# Sequence changes in a helical minibinder for a HEPN domain

The starting design is a 73-residue minibinder that lays its first and third helices against a HEPN domain-containing protein from Umezawaea. All structures and binding effects here are model predictions, so experiments might show something different.

Target: MNDRNVLDRLAHVERMLSDARTLDGVRVRCGAWLLRTTLERAVVALCAARCGPNGSMHAMLLSLPRYLDDDVAEDTAQLWHALCRAAHHHDYEIAPTVDELRGWHCDTARLADALLAELPDLLPRPRVEAGSRRRG

Starting design: DVEAAMELLEFIFEDLMEMIENNGVGPKEAIRELREMFRKMLRMIRKGNKNKKKVIKKAMRMLLRFMDRYFPW

Structure prediction before any mutation:
Amino acid sequence: MNDRNVLDRLAHVERMLSDARTLDGVRVRCGAWLLRTTLERAVVALCAARCGPNGSMHAMLLSLPRYLDDDVAEDTAQLWHALCRAAHHHDYEIAPTVDELRGWHCDTARLADALLAELPDLLPRPRVEAGSRRRG
Amino acid sequence: DVEAAMELLEFIFEDLMEMIENNGVGPKEAIRELREMFRKMLRMIRKGNKNKKKVIKKAMRMLLRFMDRYFPW
């Protein structure tokens, strides 16, 4: 996982929000899905860096307090659950609002940044593996 | 606007391809279904001469249904 992939997803949602007067339930669901996968990729990246991805997203979210402030870990889990509900929203349910998507976008950006900041190496794999050659 | 929506569709398509390959969601059949669906969406958008925005919305709905089927969490 690299921060460019996270930035690209956040940028797509930001573009959707800038034209919010034309957003419909379908596009809000697409936005929520992008935010969910952004958060998921950051969580998977952190868990993989620490002790390997271990089973489901739910299991990985439960492990986050081992690496993060309890508040950050709790916020991440709560946001993920909210985004899951929003991404699978059926037409006959009350759709998420643009304001909800905007809040989720802000929260996802903050939490993904906190998760990626705990990675030992955020750069893409174009260089030699960390710690194998004269890394100090 | 239409260009930005097309960029979003292409991004979601490529993201789904990566997720299927990396997450082991249904093997060749899921990837084949995704590719066929994307080809269909591109044909619909090219043919949607007067209402591309509405056709793109329909294409996004098709992708969401695919995601619900293969990423149900």

On the binder's helix 1, L8, F11 and I12 meet a patch around target H12, M16, C30 and L34, while E7, D15 and E18 pair with target arginines. Helix 3 rests M60 and L64 against target V26 and C30. Each mutant is compared with the working design, the best so far.

## L64F

What does an aromatic ring do on helix 3?

Prediction: L64F is expected to make little difference. Like leucine, phenylalanine lies against target V26, R29 and C30, so the extra bulk finds no new partner. Leucine stays.

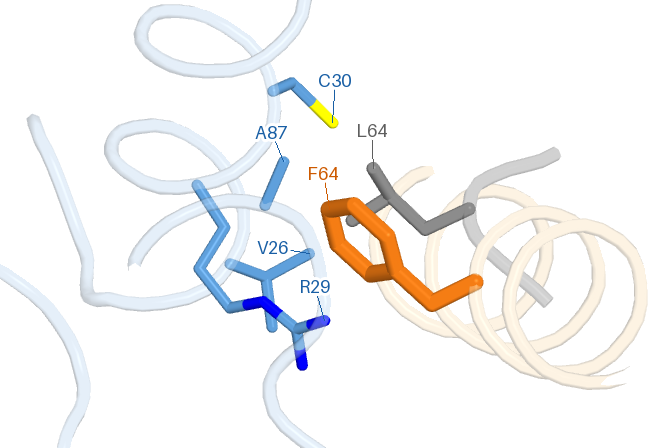
L64F by target V26, R29 and C30, with the old side chain gray, the new one orange and target residues blue. Throughout, dashed lines are the polar contacts of just the one model drawn; a bond that most other predictions lack is treated as absent in the text.

## A5G and K57H

How do glycine and histidine fare together?

Prediction: The pair is predicted to be tolerated, without gain, and is not kept. Binder position 5 has no lasting target contact either way. H57 trades lysine's salt bridge to target D24 for a hydrogen bond and still touches V26.

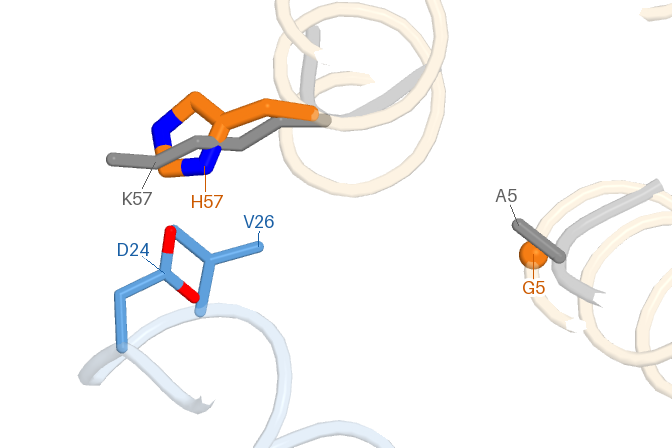
K57H and A5G, with target D24 and V26.

## L8Y

What happens with tyrosine at position 8?

Prediction: L8Y is expected to hurt badly. Leucine nestles against target M16 and L34, but the mutant cannot be placed reliably on the target. The ring may be too large for this spot.

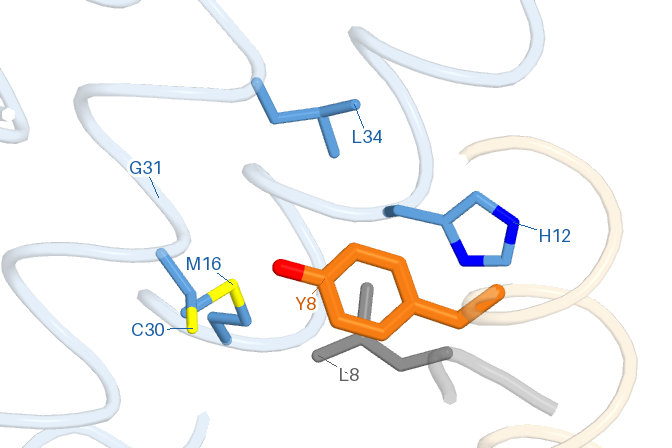
L8Y near target H12, M16 and L34.

## K57R

Does it matter which positive residue sits at 57?

Prediction: K57R comes out about level. Arginine reproduces lysine's salt bridge to target D24 and its contact with V26, so the working design is unchanged.

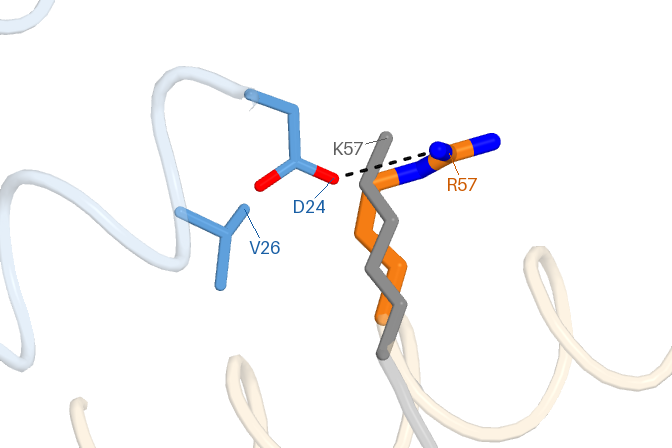
K57R beside target D24 and V26.

## L8T

What happens with threonine at position 8?

Prediction: L8T is predicted to stabilize the complex and joins the working design. Threonine gives up leucine's contacts with target M16 and L34 and hydrogen-bonds to target H12. Binder E14 also gains a salt bridge to target R9. A small side chain with a hydroxyl seems to suit the spot beside the histidine.

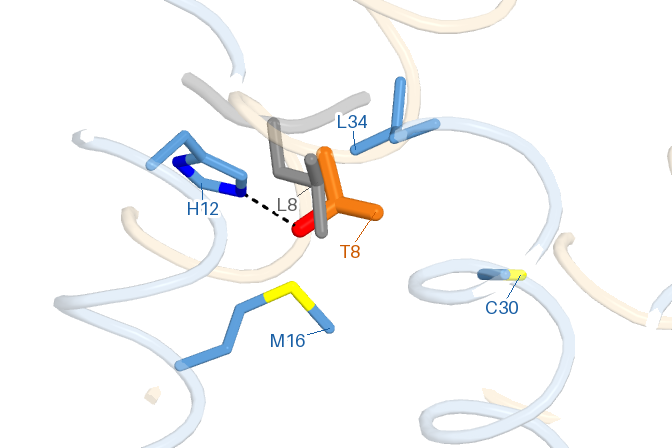
L8T among target H12, M16, C30 and L34.

## E14R

What follows a charge reversal on helix 1?

Prediction: E14R is expected to hurt. The salt bridge to target R9 disappears, and arginine finds no stable partner. Binder D15 and D68 also lose their links to target R41 and R29. This arginine-rich surface probably favors the acid, which stays.

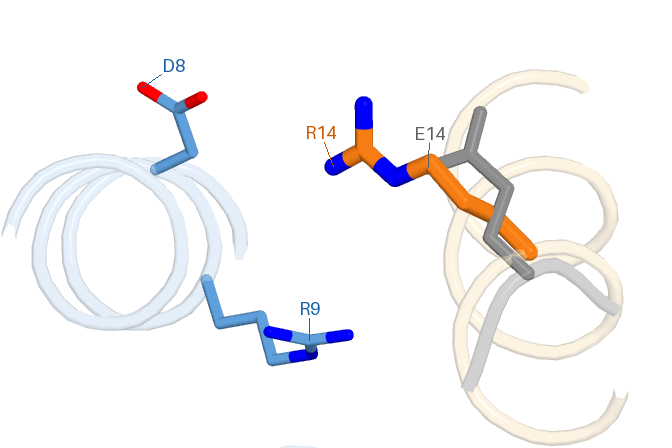
E14R near target D8 and R9.

## E7Q

How does a neutral side chain do at position 7?

Prediction: E7Q is predicted to be tolerated, with no advantage, and is set aside. Glutamine still touches target H12 but loses the salt bridge to target R15. That bridge appears dispensable, although new backbone hydrogen bonds to target H12 and R9 may compensate.

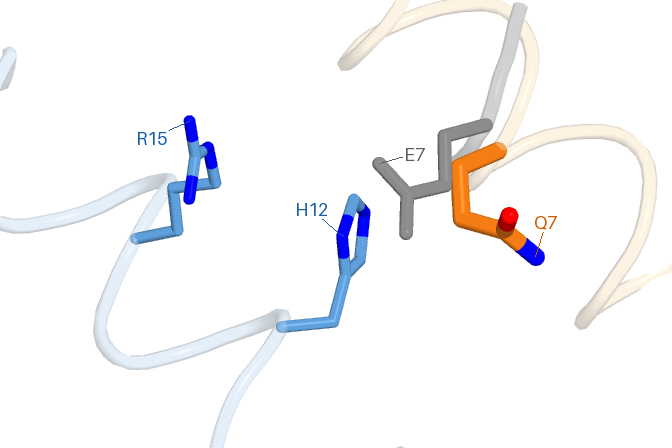
E7Q with target H12 and R15.

## E7K and K53E

What do two opposite charge reversals do?

Prediction: The pair comes out ahead in the prediction, and both are carried forward. K7 stays against target H12 without the bridge to R15. On helix 3, where K53 had no lasting contact, E53 pairs with target R27, despite lying near the negative D24. That new bridge is a plausible contributor, but neither substitution is tested alone.

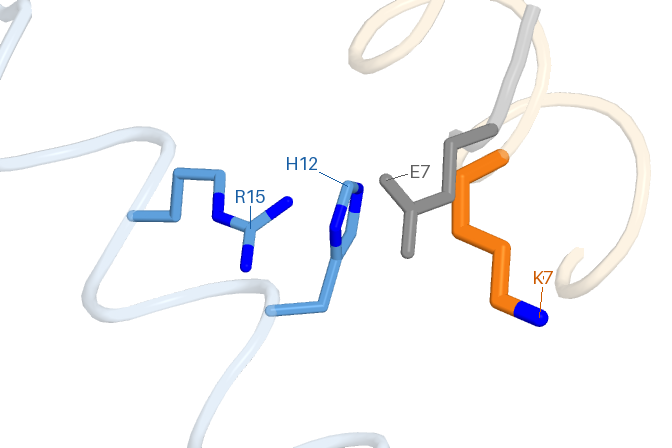
E7K with target H12 and R15.

## K7P, K57R and L64V

How does the binder take changes to both contact helices?

Prediction: This mutant is predicted to be very damaging. P7 still touches target H12 and R57 still pairs with D24, while the shorter V64 keeps target R29 but loses C30. K57R was neutral earlier, so suspicion falls on that lost contact and on proline, which tends to disrupt helices.

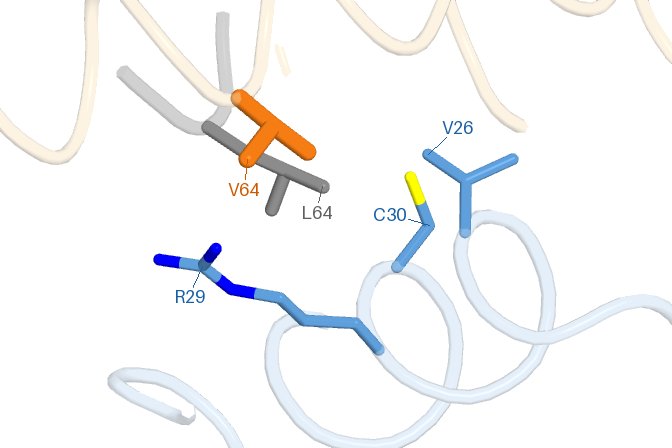
L64V with target V26, R29 and C30.

## T8V, D15S and M19Y

What comes of three substitutions along helix 1?

Prediction: The trio falls far behind in the prediction. V8 touches target M16 but loses threonine's hydrogen bonding to H12. S15 touches target W33 in place of aspartate's links to R9, R41 and T37. Y19 leaves target W33 to contact T37 and hydrogen-bond to R36. The lost polar contacts may outweigh these gains, though blame cannot be divided.

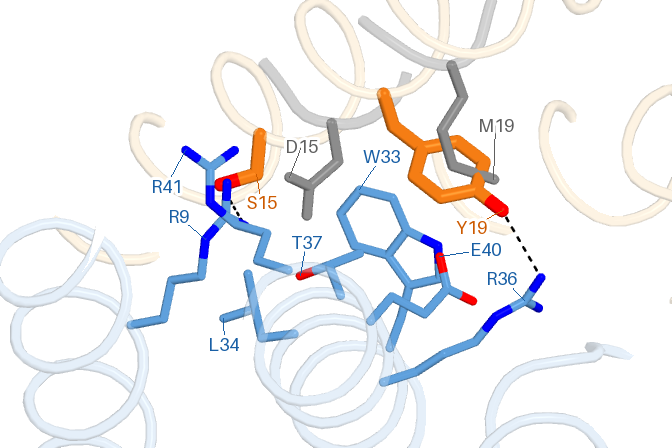
D15S and M19Y near target R9, W33, R36, T37 and R41.

## T8S, F11L and D15S

What if three interface side chains shrink?

Prediction: Together they are predicted to destabilize the complex. S8 keeps a hydrogen bond to target H12, and L11 retains phenylalanine's partners except target D8. S15 again forfeits the salt bridges to target R9 and R41, a likely cost that is not isolated here.

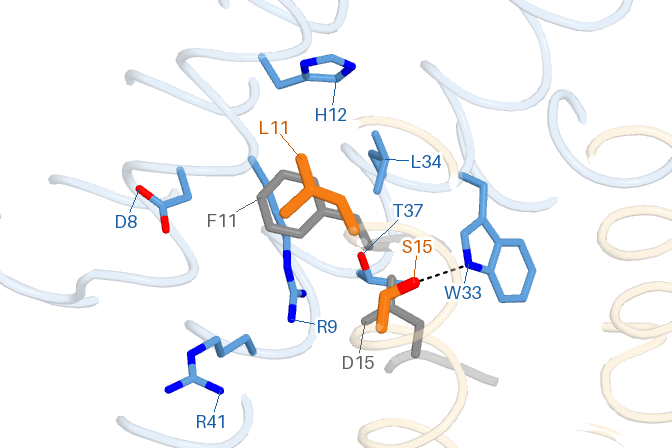
F11L and D15S near target D8, R9, H12, L34 and R41.

## D15E, E18D and P72Y

What happens when two acids exchange lengths and the tail gains a tyrosine?

Prediction: The combination is expected to hurt severely. E15 keeps target R9 but loses R41 and T37, and the shorter D18 only grazes R41, which it paired with as glutamate. Y72 has no lasting contact, where proline brushed target H88. The charges are unchanged, suggesting that reach matters too, though the tail substitution may contribute.

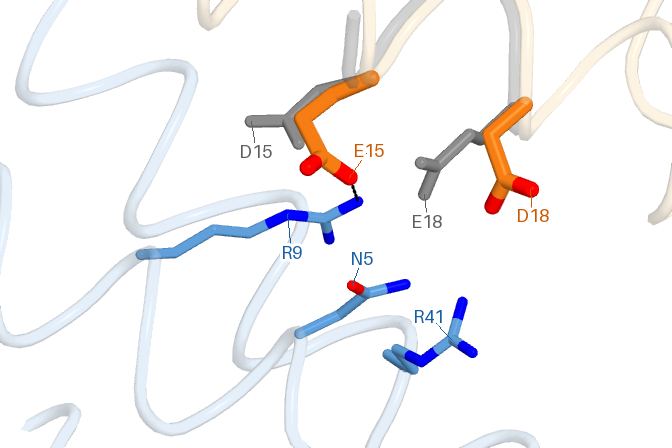
D15E and E18D near target N5, R9 and R41, with the old binder laid onto the new pose.

## E53L and M60Y

How do leucine and tyrosine fare on helix 3?

Prediction: This pair is predicted to destabilize the complex sharply. L53 loses the salt bridge to target R27 and gains nothing. Y60 meets target V26, R27 and C30, as methionine did. The lost bridge is the visible cost, but the stiffer ring could also fit poorly.

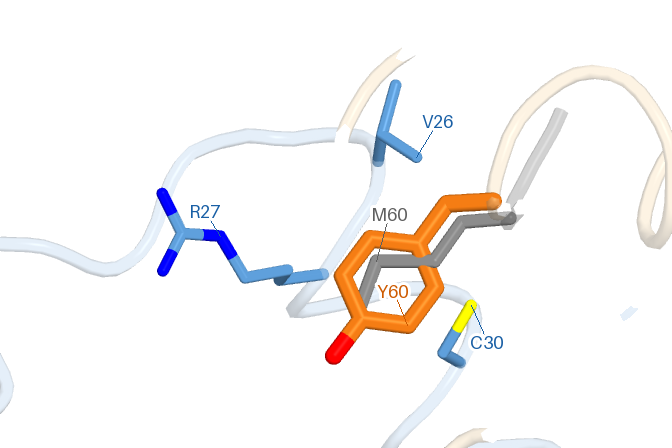
M60Y against target V26, R27 and C30.

## E18K and E53R

What if two glutamates turn positive?

Prediction: The mutant comes out far behind. K18 puts a positive charge beside target R41, its former partner, and R53 abandons target R27 and only skims T22. Lost attraction and added repulsion probably explain the drop.

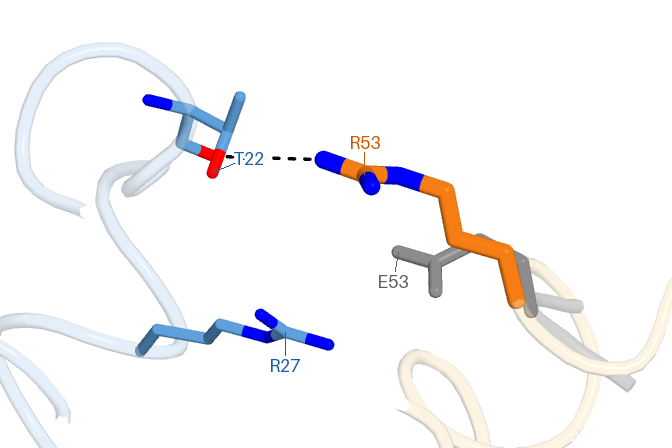
E53R near target T22 and R27.

## D15Y and K57R

What do tyrosine at 15 and arginine at 57 do together?

Prediction: They are predicted to be damaging. Y15 lies against target W33 and T37 and hydrogen-bonds to E40, but the bridges to R9 and R41 vanish. R57 keeps target D24 while approaching the positive R27. K57R alone was neutral in the starting design, making D15Y the likelier cause.

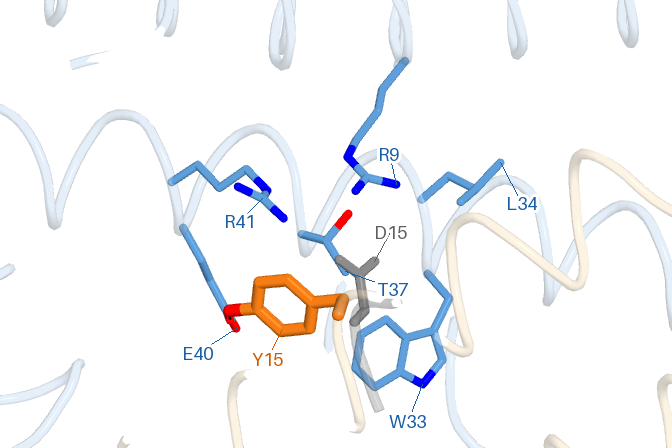
D15Y among target R9, W33, T37, E40 and R41.

## A4V, M67I and F71D

What comes of changes near both ends of the binder?

Prediction: The trio is predicted to be advantageous and is kept. V4 retains a backbone hydrogen bond to target H12 and adds contact with M16. I67 touches target W33, as methionine did. In the tail, F71 had only a backbone hydrogen bond to target H88, whereas D71 hydrogen-bonds to H88, touches W33 and forms a salt bridge with R36. Pairing an acid with another arginine plausibly helps, though the credit belongs to the set.

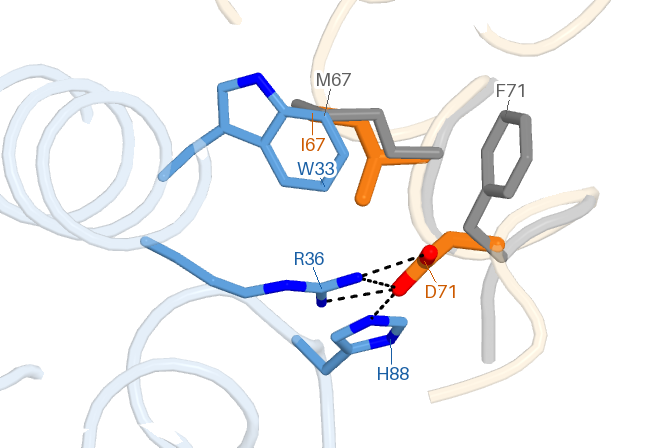
F71D and M67I with target W33, R36 and H88.

## The resulting design

The best design carries A4V, E7K, L8T, K53E, M67I and F71D. It comes out far ahead of the start in the prediction, with a confidently modelled interface.

Final design: DVEVAMKTLEFIFEDLMEMIENNGVGPKEAIRELREMFRKMLRMIRKGNKNKEKVIKKAMRMLLRFIDRYDPW

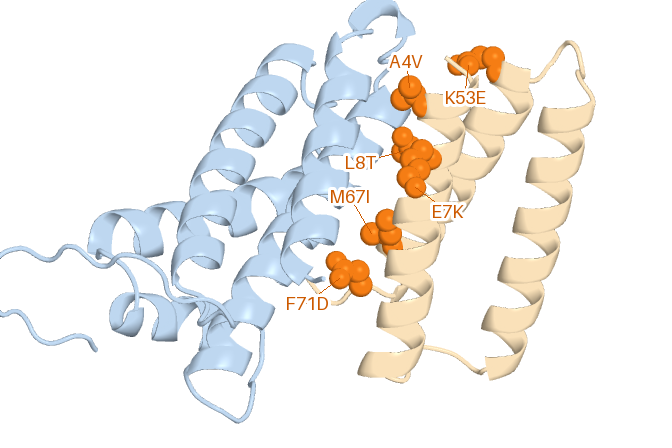
The final complex, with the target pale blue, the binder pale orange and side chains that differ from the start as orange spheres.

## What this target wants

The predictions favor acids facing the target's arginines: binder E14 and D15 at R9, D15 and E18 at R41, E53 at R27, D68 at R29 and D71 at R36. Target R15 seems not to need a partner. Beside target H12, they favor a small hydrogen-bonding threonine at binder position 8.

Nonpolar binder residues complete the modelled interface, with V4 against target M16, F11 and I12 against L34, M60 and L64 around V26 and C30, and I67 against W33. Binder position 57 accepts lysine, arginine or histidine opposite target D24, and 64 accepts leucine or phenylalanine.

The predictions disfavor tyrosine at binder position 8 and arginine at 14. On evidence from combined substitutions, they also argue against replacing D15, shortening E18 or L64, making 18 or 53 positive, and putting proline in helix 1.